Substitutions in a minibinder against a fungal nitrate reductase domain

The target is the FAD-binding FR-type domain of nitrate reductase [NADPH] from Beauveria bassiana.

Target sequence: KYWSKAILETKTDVSSDSKIFSFRLDHAAQSIGLPTGQHLLVRLRDPATREAVIRAYTPLSETHAKGQLDILIKIYRDVPGQPGGKMTQALDSIPLGHFVDIKGPVGKFEYL

Starting minibinder: HLSPVEKMYKQFLENMIAFFQGEIRLTKEVLKNPKGAKKALEANLKYVQESLKYNQDKLAKFN

A model of the two together, with the target as the first chain:
């Protein structure tokens, strides 16, 4: 399994605290199909701390265009005394046209 | 009773169940008042519900 790049094209508000993040995959013909029970990993470097952050997400399965990846994400903001979500705030802070790394499908238990 | 590998697999299934339960809650919350993308959100809800059931059925084998 390898990390691939996905370019953030749009952020679409779908509620007061949630957005759909739309990515273009590195290869235009590339599509992501997920077997039932599996998910994707998204990796980015937190712009504030420069640390790599990795989290699991399920992409929206009904996309009209191959090479596109849409992810529904709730943004968890910092509040006094309680830090918010590191990944979701980092995703919300990156400009359109920048990339993240994706890996998947994952989430299958492998006996070794 | 359970081997170390079986304990790891059970924990993996429990983690997957919790993950998909969270996805279901989020998707249902957004669907209460969608600003668009309703079809995609409904399809996503179906997928995460099926994925939850898939893992729950596997976990049930430990009982």

Nothing here was measured: all structures and outcomes are computed predictions.

The first design makes two substitutions in the binder's first helix, L26W and E29S. L26 rests against target L72 and K74, while E29 lies near the like charge of target D17. The pair is predicted to bind far worse than the starting design and is dropped. The binder can no longer be placed reliably on the target. Tryptophan may be too bulky for the leucine's site, outweighing any relief of charge repulsion, but the two effects cannot be separated.

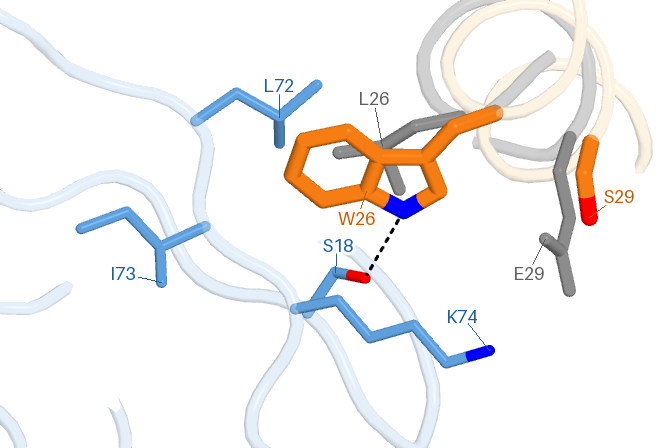
L26W and E29S beside target S18, L72, I73 and K74, with old side chains in gray, new ones in orange and target residues in blue. In every panel, a dashed line is a polar contact in that particular model; only those that persist from model to model count as bonds in the text.

F20M replaces a first-helix phenylalanine that lies against target G37. Predicted affinity decreases, so F20 stays. The modelled binding position becomes uncertain, and the contacts offer no clear cause.

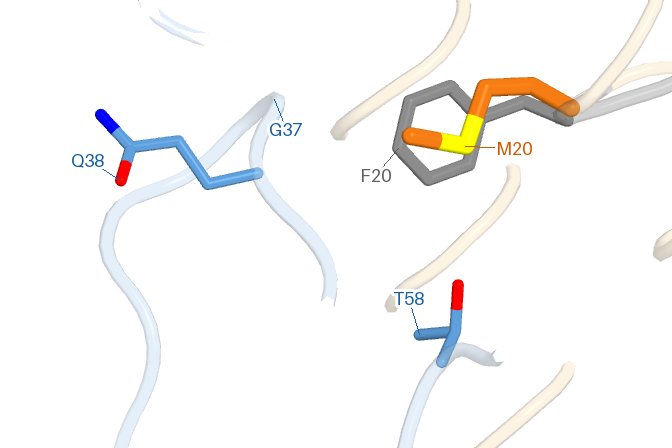
F20M with target G37, Q38 and T58.

The next design combines V5L and N44I. Binder V5, in the first helix, touches target Y111, and binder N44, in the second, touches target L60. Together the substitutions are expected to hurt, and neither is kept. No dependable complex emerges to show which is responsible, but adding hydrophobic bulk beside these target residues does not appear to be enough.

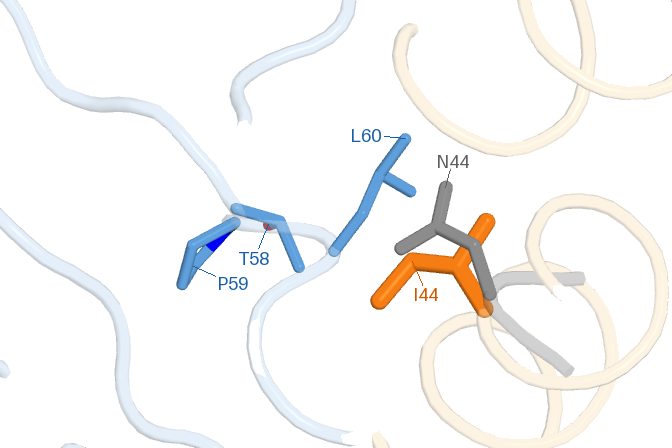
N44I with target T58, P59 and L60.

E50T changes a second-helix glutamate that only grazes target T36. Predicted affinity is about the same, and the substitution is not adopted. Threonine makes equally little contact, suggesting that this position lies at the margin of the interface.

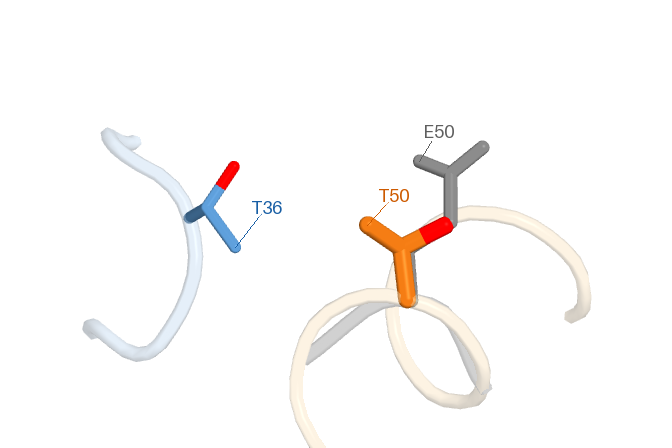
E50T with target T36.

V30D puts aspartate in place of a first-helix valine nestled against target V14 and L72. This design is predicted to bind far worse and is discarded. Its placement on the target is unresolved. A likely reason is that the carboxylate would have to shed water beside nonpolar side chains that offer no hydrogen bond or opposite charge in return.

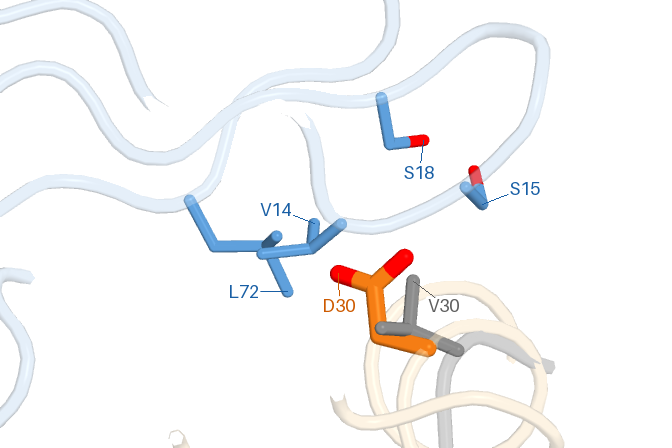
V30D, laid onto the earlier design's pose, with target V14, S15, S18 and L72.

L26S and E29D alter the binder leucine that meets target L72 and K74 and the glutamate near target D17. Predicted affinity decreases, and both original residues remain. With no trustworthy arrangement to inspect, chemistry suggests that serine gives up the leucine's nonpolar contact, while aspartate preserves the potentially repulsive charge.

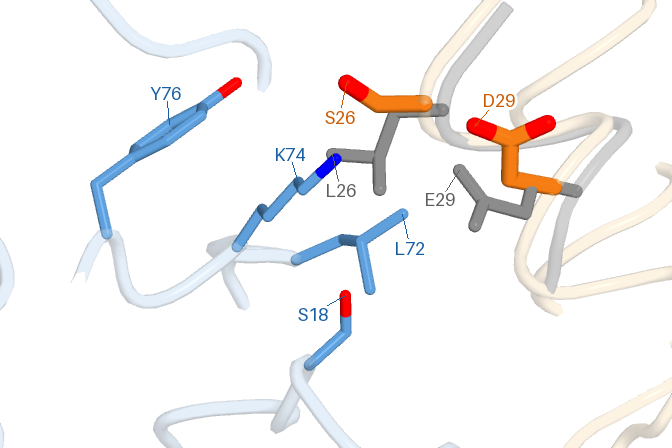
L26S and E29D with target S18, L72, K74 and Y76.

In the second helix, Y54M replaces a tyrosine lying against target T36. The substitution is expected to make little difference and is not carried forward. Methionine still touches T36. Elsewhere, binder E29 gains a salt bridge to target K74, and binder K35 gains a backbone hydrogen bond to target V14 and contact with target S15, while binder V30 loses target V14. These shifts may offset one another or simply matter little.

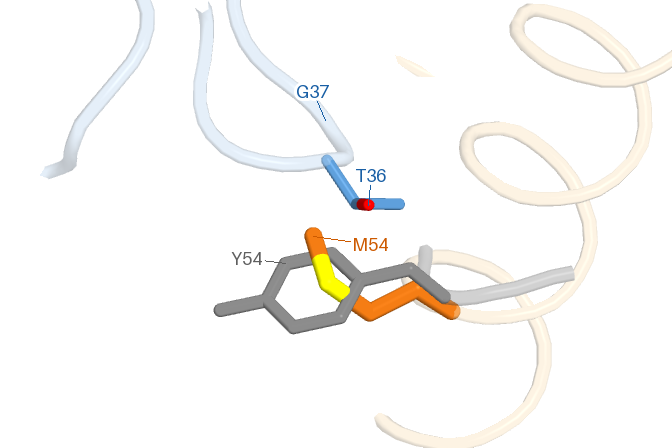
Y54M with target T36 and G37.

L26R is paired with L41T. Binder L26 sits against target L72 and K74, whereas L41, in the binder's second helix, only brushes L72. Predicted affinity decreases sharply, and the pair is set aside. No well-defined complex results. Arginine would bring a positive charge close to target K74, and threonine might weaken the packing between the binder's helices. Every design replacing L26 has fared worse, though always with a second substitution present.

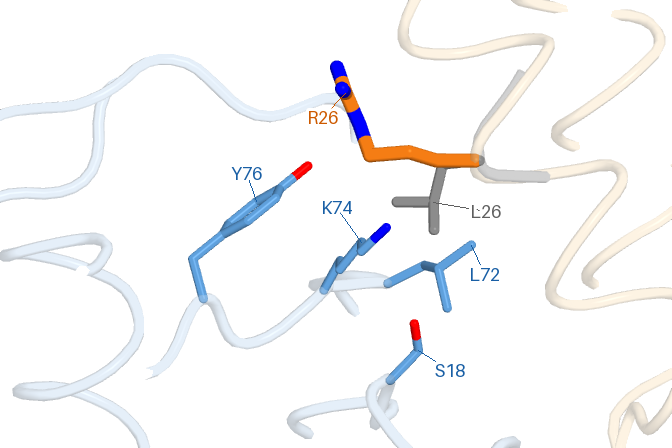
L26R, laid onto the earlier design's pose, with target S18, L72, K74 and Y76.

Y54F removes the hydroxyl from the binder tyrosine beside target T36. The design is predicted to bind about as well as before, and Y54 stays. Phenylalanine touches target T36 and G37, and the salt bridge from binder E29 to target K74 appears again. Since methionine also serves here, neither the hydroxyl nor the ring seems essential.

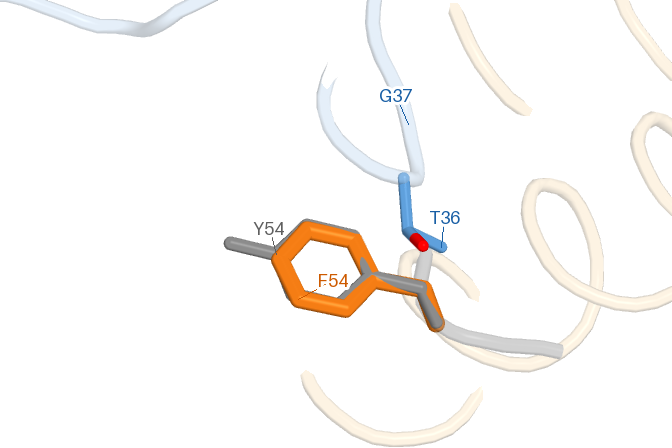
Y54F with target T36 and G37.

F12H and S51F change one residue in each helix. Binder F12 lies across target G107, K108 and F109, and binder S51 hydrogen-bonds to the backbone of target G37. The combination is expected to hurt greatly and is rejected. The binder finds no reliable position. Histidine may be too polar for the phenylalanine's site, and a ring at position 51 would remove the hydrogen bond and could crowd the target loop. Either could explain the result.

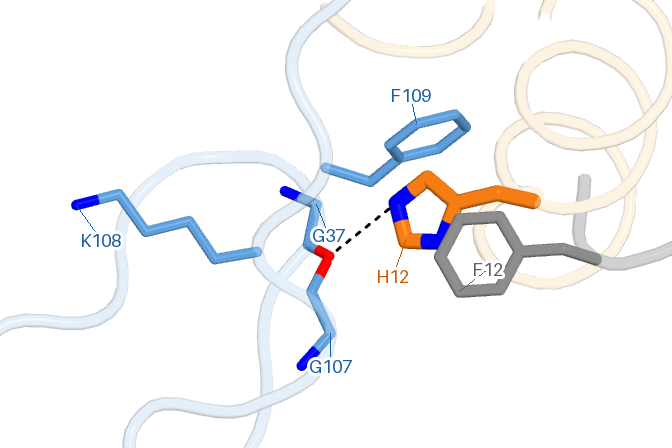
F12H with target G37, G107, K108 and F109.

Y47F takes the hydroxyl from a second-helix tyrosine that contacts target L34 and T58 and hydrogen-bonds to the backbone of target P35 and Q38. Predicted affinity increases, making this the best design so far and the basis for what follows. Phenylalanine loses the hydrogen bonds but lies against target L34, P35, T36 and T58. A buried hydroxyl must repay the cost of leaving water, and its bonds constrain the ring's position. Removing it may let the ring settle more comfortably against the loop.

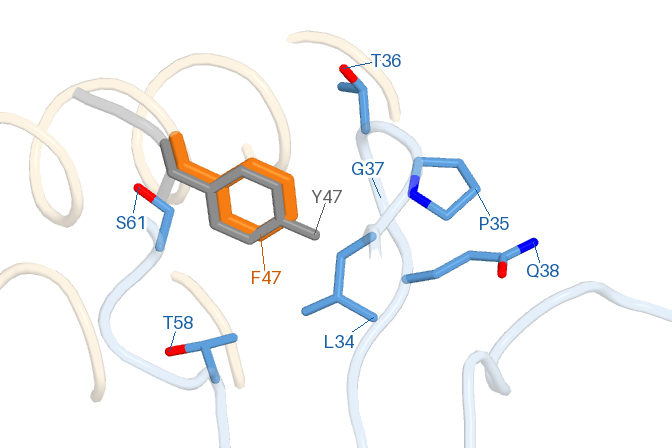
Y47F with target L34, P35, T36, Q38 and T58.

F20T replaces the binder ring that now touches target G37 and T58. Predicted affinity is essentially unchanged, and F20 is retained. Threonine makes no lasting target contact. Binder E23 gains a hydrogen bond to the backbone of target T58, while binder F19 and A40 lose touch with target T58 and L60, respectively. The ring thus seems dispensable in this design. Methionine was tried before Y47F was present, so its poorer outcome may reflect either the side chain or the background.

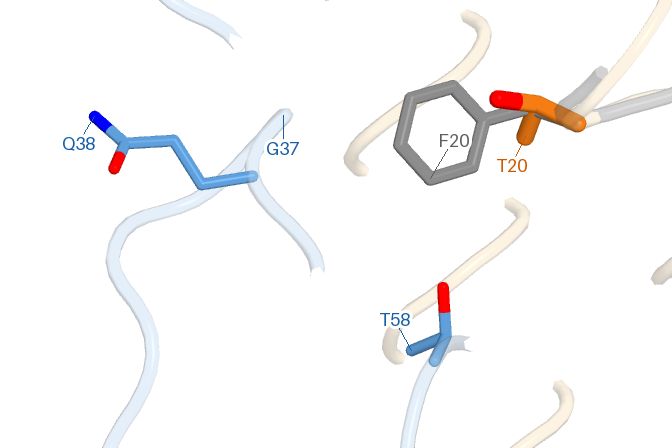
F20T with target G37, Q38 and T58.

V5K exchanges the binder valine beside target Y111 for lysine. It is expected neither to help nor to hurt appreciably, and is not kept. Lysine hydrogen-bonds to the backbone of target L112 in place of the Y111 contact, apparently an even trade.

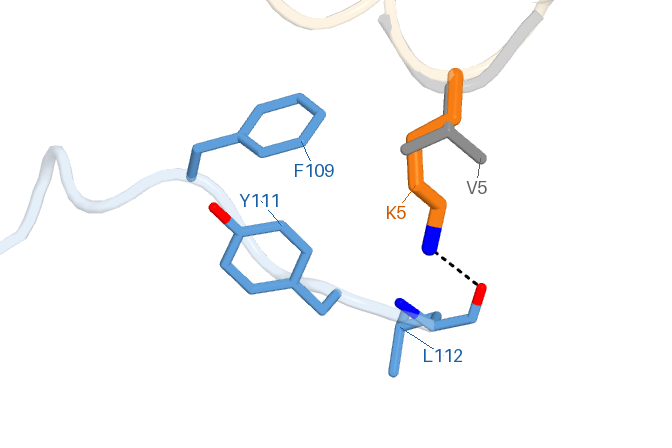
V5K with target F109, Y111 and L112.

Y9E and N44H come together in the next design. Y9, in the binder's first helix, rests on target F109, and binder N44 meets target L60. The design is predicted to bind better and becomes the best design so far, with both substitutions joining Y47F. E9 keeps the F109 contact and also touches and hydrogen-bonds to target Y111, while H44 spans target T58 and L60. Binder V5 gains target F109, though binder F19 loses target T58 and binder A40 loses target L60. The benefit could come from glutamate accepting a hydrogen bond, from the broader face of histidine, or from both.

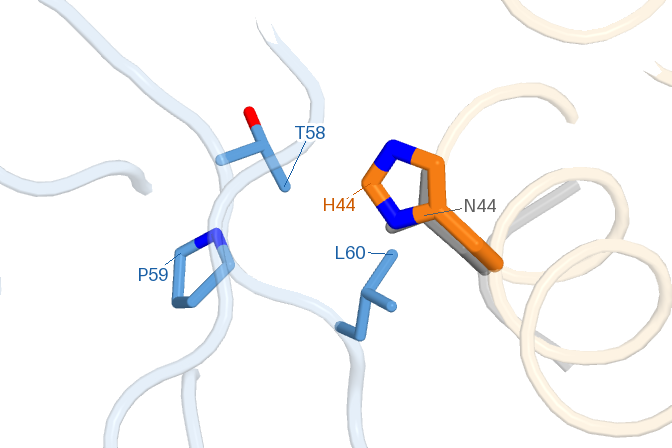
N44H with target T58, P59 and L60.

V5K and Y54M are now combined. Binder V5 touches target F109 and Y111, and binder Y54 touches target T36. Predicted affinity holds roughly level, so neither is adopted. K5 keeps the valine's partners, and M54 reaches target T36 and G37. Binder M8 and M16 gain target Y111 and G107, respectively, but binder E9 loses both its contact and its hydrogen bond with Y111. That bond may therefore be replaceable by other contacts.

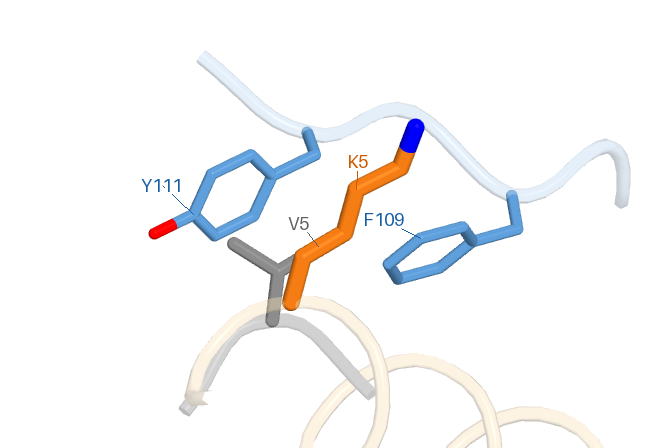
V5K with target F109 and Y111.

A37F and V48H alter an alanine in the binder's connecting loop, which scarcely reaches target I20, and a second-helix valine against target T58. The pair is expected to help, and both are carried into a new best design so far. F37 covers T12, V14 and I20 on the target's strands, and H48 adds a hydrogen bond to T58 while remaining against it. Binder F19 regains T58 as binder E23 loses its hydrogen bond to that residue. Phenylalanine plausibly buries a largely nonpolar patch beyond alanine's reach, and histidine suits the threonine hydroxyl, but neither substitution is tested alone.

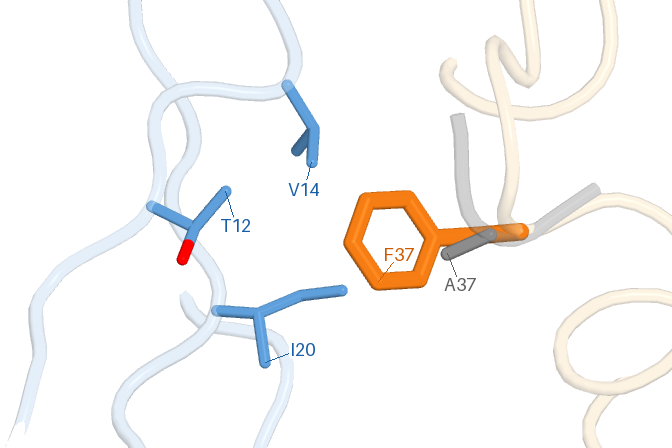
A37F with target T12, V14 and I20.

F19W and E23P both fall in the first helix. Binder F19 sits among target H39, A56, Y57 and T58, while binder E23 now only skims T58. The design is predicted to bind about equally well and is not adopted. Tryptophan keeps the same partners, proline has no persistent target contact, and binder M16 loses target H39. The site seems to accommodate a larger ring. Proline usually strains a helix, and the contacts do not explain why it is tolerated here.

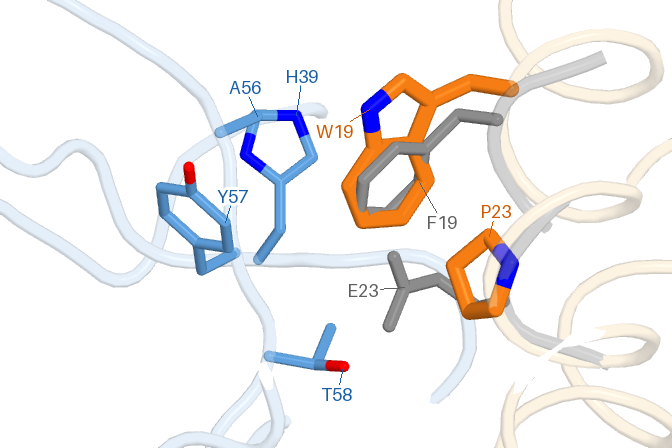
F19W and E23P with target H39, A56, Y57 and T58.

The best design overall carries Y9E, A37F, N44H, Y47F and V48H, and is predicted to bind far better than the starting design.

Final sequence: HLSPVEKMEKQFLENMIAFFQGEIRLTKEVLKNPKGFKKALEAHLKFHQESLKYNQDKLAKFN

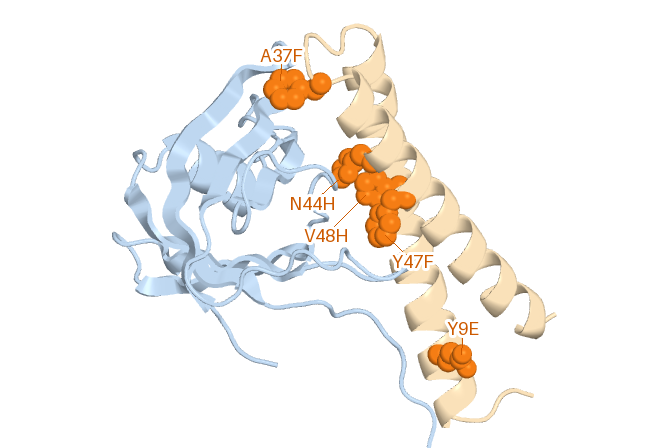
The whole final complex, with the target in pale blue, the binder in pale orange and side chains that differ from the start as orange spheres.

The predictions favor a broad nonpolar binder face with a few well-placed polar groups. On the first helix, this means aromatic rings at position 12, against target G107 to F109, and at position 19, against target H39 and A56 to T58. It also means moderately sized aliphatic residues at 26 and 30, around target L72. On the second helix, phenylalanine is preferred to tyrosine at 47, the only gain traced to a single substitution, and a small serine at 51 bonds to the backbone of target G37. Two further preferences are supported only as pairs: binder E9 at target Y111 with binder H44 at target T58 and L60, and binder F37 over target T12, V14 and I20 with binder H48 at target T58.

Binder positions 5, 50 and 54 tolerate some variation without predicted benefit. The predictions argue most directly against aspartate at 30 and, in the starting background, methionine at 20. With less certainty, because the substitutions came in pairs, they disfavor a very bulky, small polar or positively charged residue at 26, F12H together with S51F, and V5L together with N44I.